# Mutating a minibinder against O-acetyl-ADP-ribose deacetylase

Target, O-acetyl-ADP-ribose deacetylase (possibly a single domain of it): MPLEIVQGDITKMKVDAVVNAANRSLMMGGGVCGAIFRAAGVKALQAECDGIGYCRMGGAVITRGYALDAKYVIHTVGPVWQGGEYREEQILTASYTNSLNLALAHKLHSIAFPLISAGIFGYPAKEAIRVAVSAIRRFPHLHDMKVYLVLFDRETFELAEGI

Starting design, a 93-residue minibinder: SEEEIKRRIARLLRRFERRLARFMARSPRIRALYRILTNPEDFSVEDPGDIVQILIESLRRRADDPEAQRLAQEILDALRRNGFGELLRNLDQ

Co-folded model of the target and the binder:
Amino acid sequence: MPLEIVQGDITKMKVDAVVNAANRSLMMGGGVCGAIFRAAGVKALQAECDGIGYCRMGGAVITRGYALDAKYVIHTVGPVWQGGEYREEQILTASYTNSLNLALAHKLHSIAFPLISAGIFGYPAKEAIRVAVSAIRRFPHLHDMKVYLVLFDRETFELAEGI
Amino acid sequence: SEEEIKRRIARLLRRFERRLARFMARSPRIRALYRILTNPEDFSVEDPGDIVQILIESLRRRADDPEAQRLAQEILDALRRNGFGELLRNLDQ
């Protein structure tokens, strides 16, 4: 199957790229962002992110993976949840599709996503999973790429099993 | 128009280039933000206000450098004088 939903630690995935749930300033944050920075090497990853400077909401940029098993990190900025009436679904969809297109443009064959926007950005977990699965499954070049949706905790993983 | 706003911001910020130079030399972040803001045709920028905010915050983080503080304030003042007060909503302190 081109898409596989797994429970685990995204920082330990042996893939071409892991996706960071980034902020617009590309600064080390909390949650999965913090975990990726710590596992990659905070100083080195932050220095490369500083050279890029900015990533727009729904956009994606790429850096080296440094000490991660993954070769690259793709940084994408999902929406902050404001109740569903501020184009959050479209923006979140763009985060997945722009990350996939960036991976394809770099000729990558595997990518691991966290659940974008569901942590501190507040997107309801079940809806965030639906958007992730829909965006990934509709990606035109999915047959060329192994895609993982990596869910950290058991509760979130169980929500995904109902989708 | 949105392109016109971005060009006006670029022209305004270029007036500070000499004073930004030493900060850009020591900060890849300030250098990258300046490049994006002053080259709007080369970058897909939907909200230049976000980038201006990040630039100002980056200068203000240089707490041990009084010139960085003065420069941040002067850039903010110049933006206000040139009709970009709406971009500065989250920066007034």

The target site comprised a loop at R24–M27, a helical stretch including D50, G51 and I52, and the following loop with G53, Y54 and R56. From binder helix 2, P28 lay against target D50, R29 reached target S25, M27 and D50, and L33 rested on target G53. From binder helix 3, E46 and D50 formed salt bridges with target R56 and R24, respectively, while D50, I51 and I54 gathered around target Y54.

All structures and outcomes here were predicted by computer, and no binding was measured. Each round was compared with the template, the best design up to that point.

## Round 1: F23->Q and I36->M

Predicted affinity increased with F23->Q and I36->M. In binder helix 2, I36 had only grazed target I52 and Y54, whereas M36 packed against Y54, plausibly because its longer, flexible chain reached the ring. Position 23, in helix 1, had no stable target contact before or after, and its share of the gain was unknown. This variant became the template.

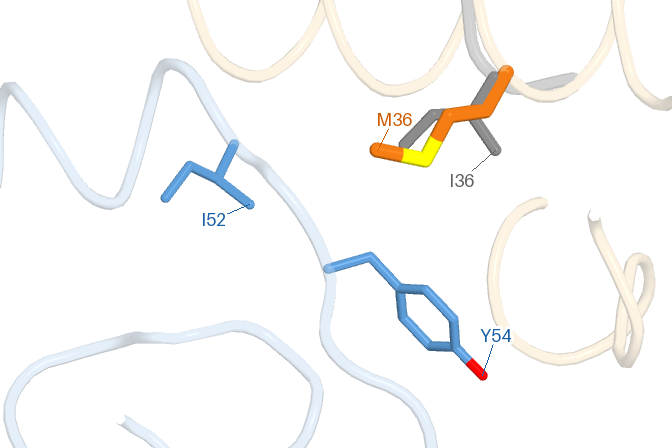
I36->M beside target I52 and Y54, with the old side chain gray, the new one orange and target residues blue. Only one of the repeated predictions is pictured each time, with dashes for its possible hydrogen bonds; the text counts only contacts that most of the models share.

## Round 2: P28->A and A32->L

Combining P28->A with A32->L decreased predicted affinity sharply, and no reliable complex was modelled. Both helix 2 residues had lightly touched the target, P28 at D50 and G51, and A32 along D50–G53. Leucine may have crowded this close approach, or losing proline may have altered the start of the helix. The template was kept.

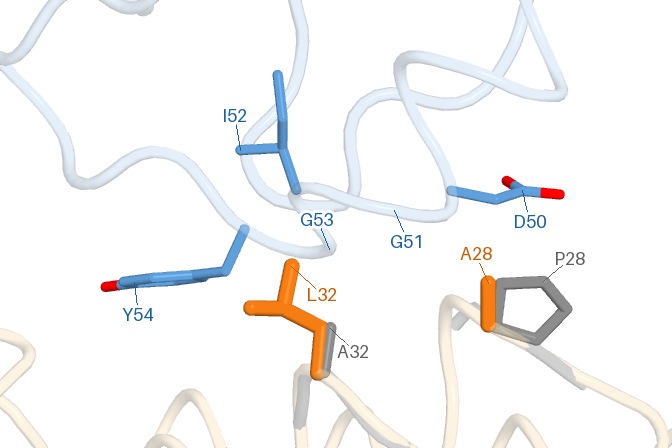
P28->A and A32->L laid onto the template's pose, with target D50–Y54.

## Round 3: A32->D and L33->K

A32->D with L33->K caused a large decrease in predicted affinity and left the binding mode uncertain. Binder L33 had packed on target G53, where the lack of a side chain exposes the backbone. Lysine may have suited that flat surface poorly, and aspartate at 32 risked repulsion from target D50. Neither mutation was retained.

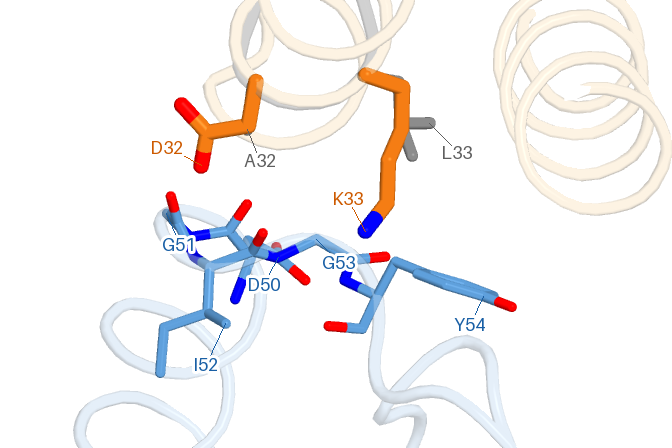
A32->D and L33->K superposed on the template's pose, with target D50–Y54.

## Round 4: A32->G and D47->E

After A32->G and D47->E, predicted affinity decreased steeply, with no dependable placement of the binder. Glycine removed the methyl group facing target D50–G53 and may have loosened helix 2. D47, in binder helix 3, had only brushed target Y54. The two effects could not be separated, and the template stood.

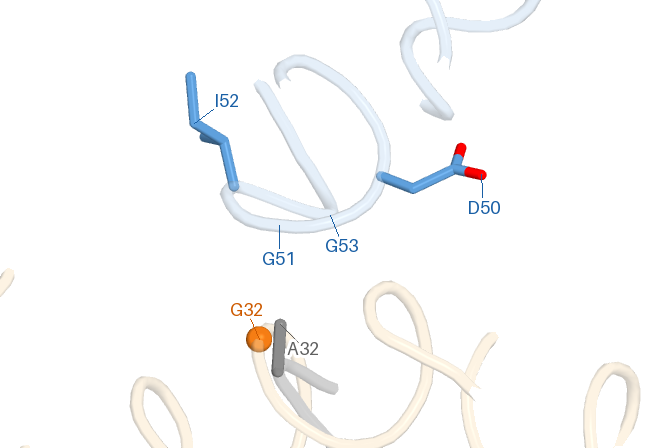
A32->G near target D50, G51, I52 and G53.

## Round 5: Y34->F and P48->I

Y34->F and P48->I produced a large increase in predicted affinity. Neither position held a steady target contact, before or after. Nearby, however, binder M36 gained packing on target G53, and binder D47 packed on and hydrogen-bonded to target Y54, although binder E46 lost its salt bridge to target R56. Removing a hydroxyl from helix 2 and a proline from helix 3 may have improved how the helices sat together. Both mutations entered the template.

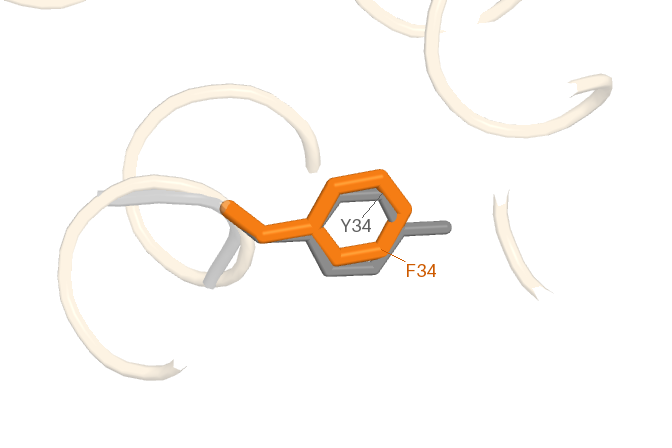
Y34->F, with no target residue close enough to be drawn.

## Round 6: R29->E and A32->S

Predicted affinity decreased greatly with R29->E and A32->S, and no trustworthy pose emerged. Binder R29 had hydrogen-bonded to the backbone of target S25 and G53, packed on target M27 and D50, and formed a salt bridge with that D50. Glutamate could not donate those side-chain hydrogen bonds and probably repelled the aspartate. Serine's contribution was unresolved, and the pair was dropped.

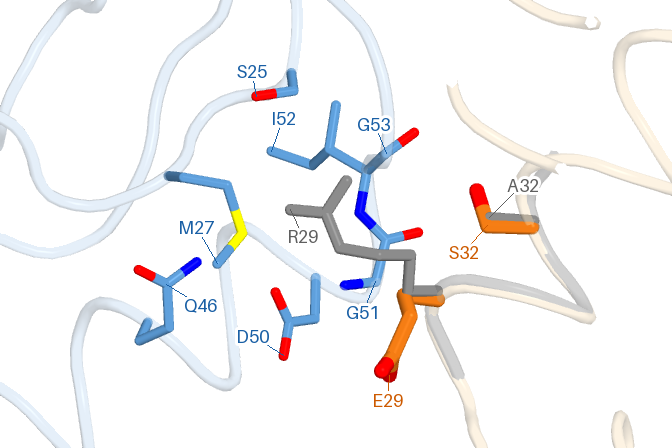
R29->E and A32->S laid onto the template's pose, with target S25, M27, Q46 and D50–G53.

## Round 7: R29->E and L33->F

Pairing R29->E with L33->F led to a large decrease in predicted affinity, again without a credible complex. The same charge reversal was a likely cause, though a rigid phenyl ring may also have fitted target G53 less well than leucine had. The template was unchanged.

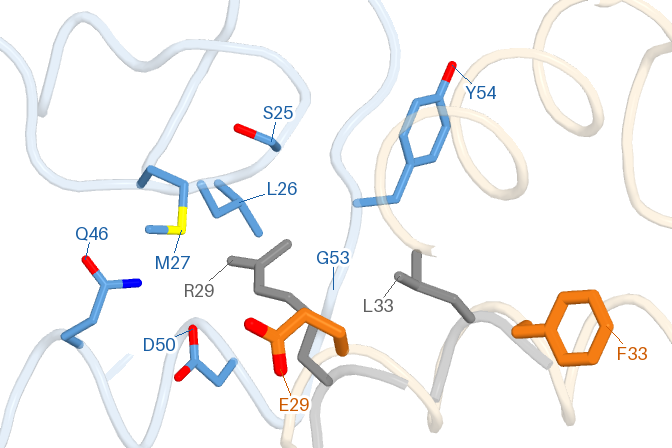
R29->E and L33->F overlaid on the template's pose, with target S25–M27, Q46, D50, G53 and Y54.

## Round 8: R29->I and I51->V

With R29->I and I51->V, predicted affinity decreased sharply and the binder could not be placed with confidence. Isoleucine offered neither arginine's charge nor its hydrogen-bond donors, so hydrophobic bulk was probably no substitute. Valine also shortened a helix 3 side chain that had packed on target Y54. Both were discarded.

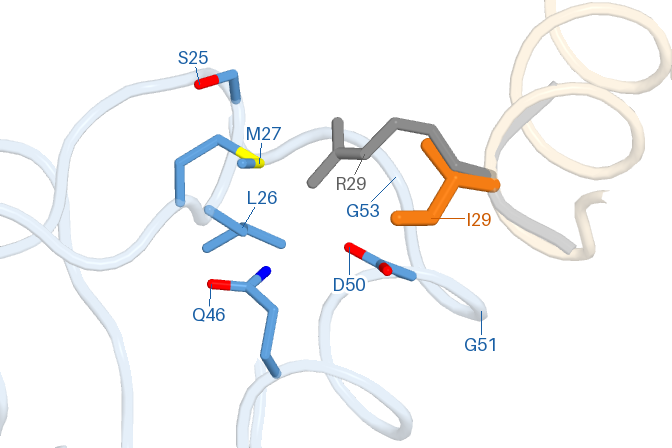
R29->I laid onto the template's pose, with target S25–M27, Q46, D50, G51 and G53.

## Round 9: L33->S and I54->A

L33->S together with I54->A greatly decreased predicted affinity. Binder S33 no longer reached target G53, and binder A54 lost the packing that isoleucine had made on target S25 and Y54. Binder D50 also stopped packing on target R24. The smaller side chains apparently left gaps under both helices, and the template was retained.

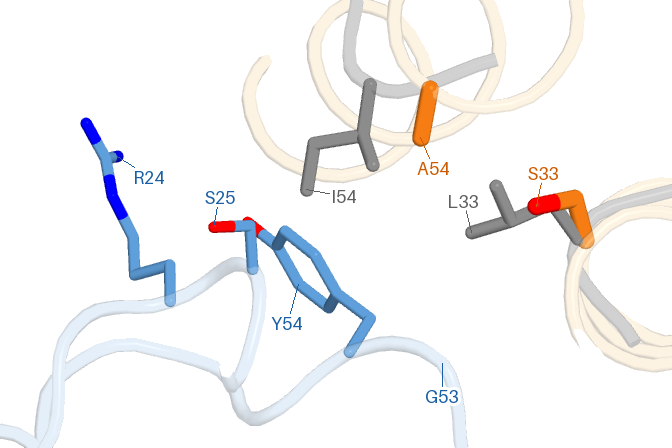
L33->S and I54->A with target R24, S25, G53 and Y54.

## Round 10: P28->Y and A32->E

A large decrease in predicted affinity followed P28->Y and A32->E. Binder Y28 only skimmed target D50, and proline's light touch on target G51 was gone. Binder E32 packed on G51, more contact than alanine had made, but perhaps at the cost of placing an acid near target D50. The variant was set aside.

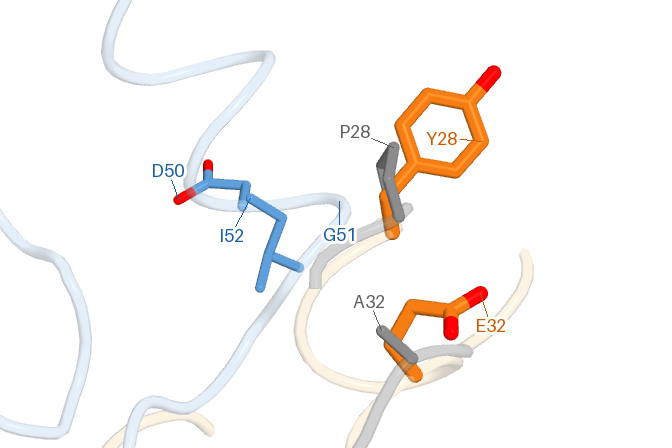
P28->Y and A32->E beside target D50, G51 and I52.

## Round 11: S1->Q and I54->A

S1->Q and I54->A decreased predicted affinity by a wide margin. The binder's first residue had no steady target contact in either form, which pointed to position 54. As in round 9, alanine gave up the packing on target S25 and Y54, and binder D50 lost its packing on target R24. Isoleucine thus appeared to support a neighbor's contact as well as its own, and it stayed in the template.

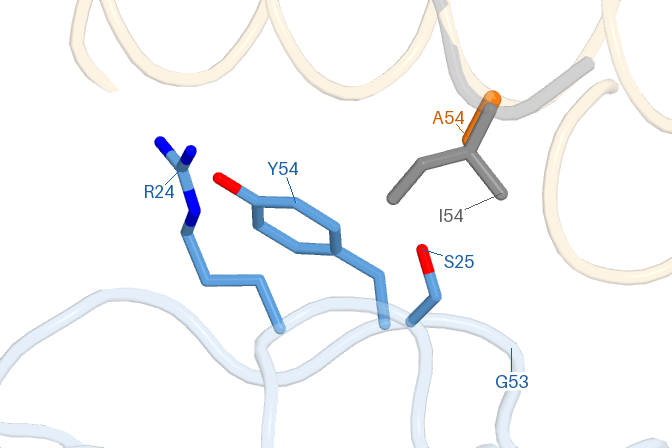
I54->A with target R24, S25, G53 and Y54.

## Round 12: R29->K and A32->L

Predicted affinity decreased steeply for R29->K with A32->L. Binder K29 kept the salt bridge to target D50 and the hydrogen bond to the S25 backbone, but lost the bond to G53 and the packing on M27. Binder L32 packed on target G51 and I52, while binder L33 and M36 lost their packing on the target. Leucine may have propped helix 2 away, and lysine's single amine probably spanned the two target loops less well than arginine. Neither was adopted.

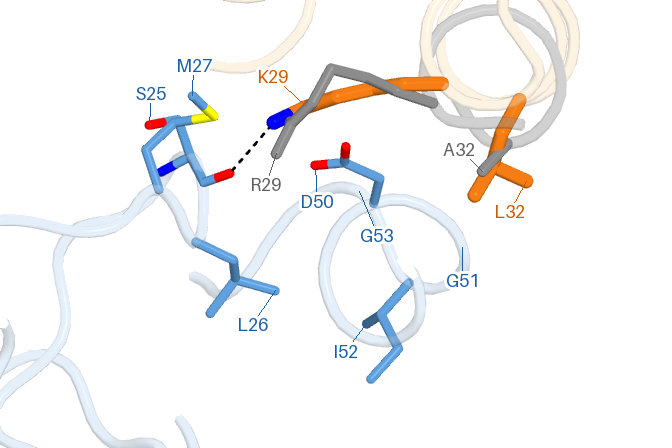
R29->K and A32->L with target S25–M27 and D50–G53.

## Round 13: D47->E and L79->F

D47->E and L79->F increased predicted affinity. Binder D47 had hydrogen-bonded to target Y54 and packed on Y54 and R56; the longer E47 left Y54 and formed a salt bridge with R56. Binder M36 lost its packing on target G53. Position 79, in helix 4, made no steady target contact, so any effect there was presumably indirect. This variant became the template. Its tolerance of E47 suggested that A32->G had been the problem in round 4, although the template then was different.

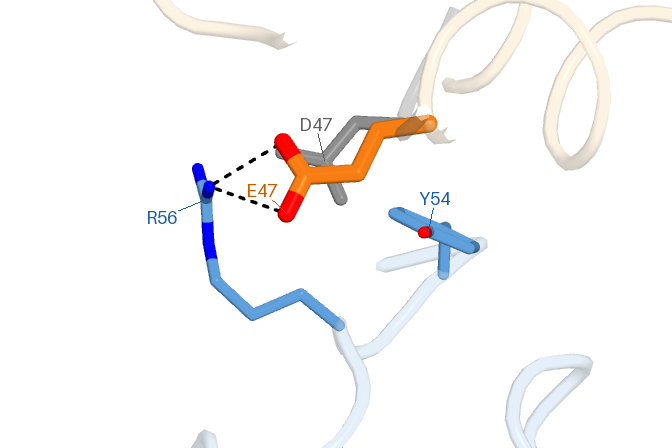
D47->E beside target Y54 and R56.

## Round 14: M36->K and R61->N

Introducing M36->K and R61->N decreased predicted affinity. Binder K36 still packed on target Y54 and added a hydrogen bond to the target I52 backbone, while helix 3 position 61 lost a faint contact with target M27. Binder A32 gained packing on target G51. These contacts did not clearly explain the decrease, though partly burying lysine's charge may have been costly. The template was kept.

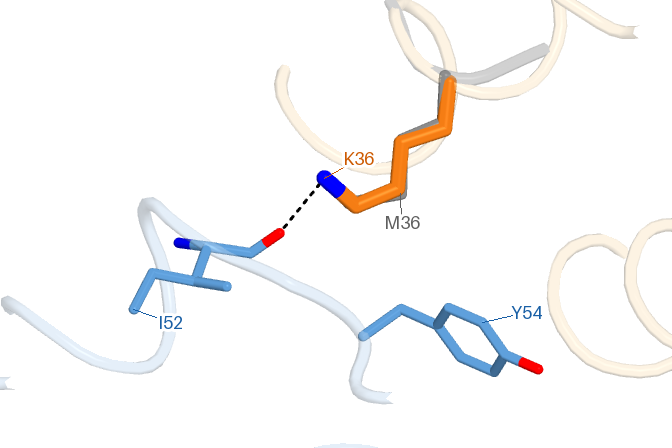
M36->K beside target I52 and Y54.

## Round 15: R29->Q and A32->H

R29->Q with A32->H brought a large decrease in predicted affinity. Binder Q29 still hydrogen-bonded to the target S25 backbone and packed on target D50, but the salt bridge, the G53 bond and the M27 packing disappeared. Binder H32 packed on target G51 and hydrogen-bonded to its backbone, which apparently did not compensate. The pair was rejected.

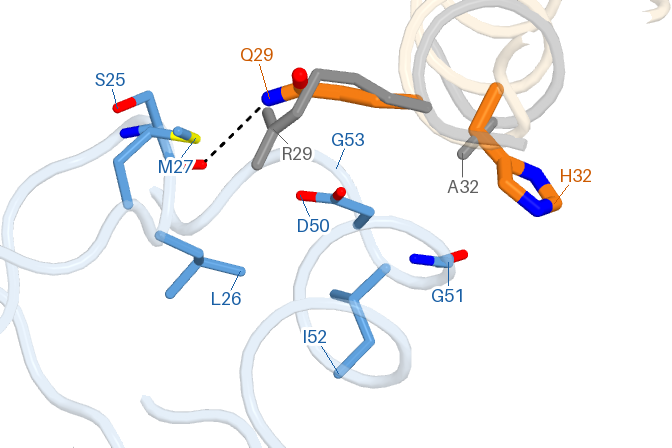
R29->Q and A32->H with target S25–M27 and D50–G53.

## Round 16: R29->I and D50->H

Under R29->I and D50->H, predicted affinity decreased greatly and no reliable pose was found. Binder D50 had formed a salt bridge with target R24, hydrogen-bonded to target Y54 and packed on both. The mutations therefore removed a charged partner from each helix, and either loss could have been decisive. The template remained.

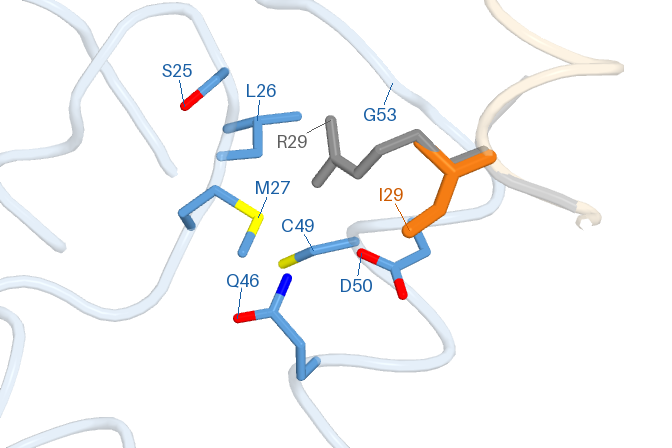
R29->I superposed on the template's pose, with target S25–M27, Q46, C49, D50 and G53.

## Round 17: R29->H and A32->F

Predicted affinity decreased sharply with R29->H and A32->F, leaving the complex poorly defined. Histidine, shorter and mostly neutral, was unlikely to reproduce arginine's bonds to target S25, D50 and G53. Phenylalanine may also have crowded target D50–G53. Neither mutation was carried forward.

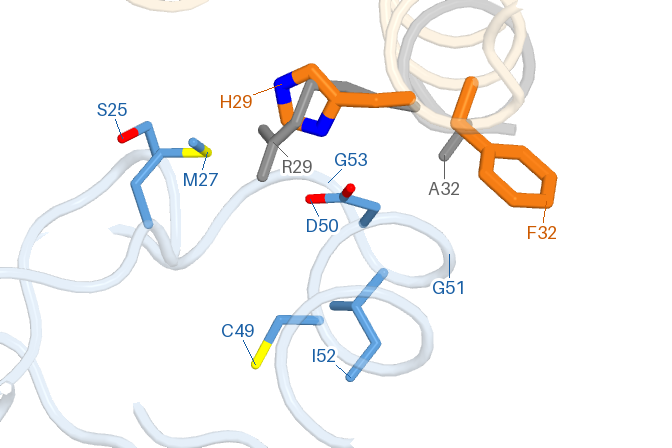
R29->H and A32->F with target S25, M27 and C49–G53.

## Round 18: E47->D and N90->G

E47->D and N90->G decreased predicted affinity. Binder D47 kept a salt bridge to target R56 and regained its contacts with target Y54, but no longer packed on R56. In helix 5, glycine removed N90's marginal contact with target R24 and may have weakened the helix. The result agreed with a preference for glutamate at 47 without isolating it, and the template stood.

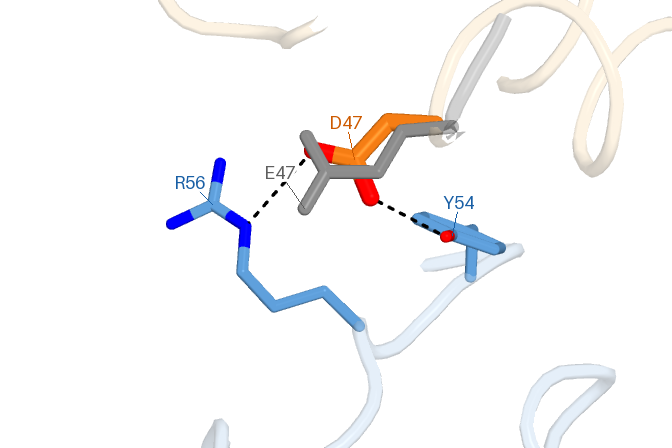
E47->D beside target Y54 and R56.

## The resulting design

The best design came from round 13 and carried F23->Q, Y34->F, I36->M, D47->E, P48->I and L79->F. Its predicted affinity was far higher than at the start, and its interface was modelled with confidence. In a binder loop, the D42 backbone also hydrogen-bonded to target R56, and F43 packed on target Y54.

Final sequence: SEEEIKRRIARLLRRFERRLARQMARSPRIRALFRMLTNPEDFSVEEIGDIVQILIESLRRRADDPEAQRLAQEILDAFRRNGFGELLRNLDQ

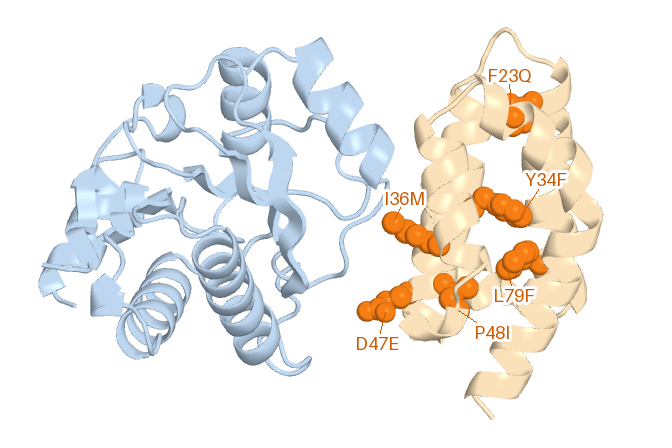
The final complex, with the target pale blue, the binder pale orange and side chains that differ from the start as orange spheres.

## What the target asked of a binder

The predictions favored arginine at binder position 29, pairing with target D50 while bonding to the backbone of S25 and G53. They also favored acids opposite the target's arginines, with binder D50 facing R24 and binder E47 facing R56. Around target Y54 they favored the nonpolar binder side chains M36, F43, I51 and I54, with L33 covering target G53. Away from the interface, binder F34 and I48 together accompanied the largest predicted gain.

Every variant that replaced binder P28, R29, A32 or L33, or shortened I51 or I54, had much lower predicted affinity, though these mutations always came in pairs. At position 32, larger, polar and glycine replacements all appeared in poorer designs, even when they added contacts. The predictions thus favored keeping alanine there, and avoiding both the loss of arginine at 29 and smaller side chains against target S25 and Y54.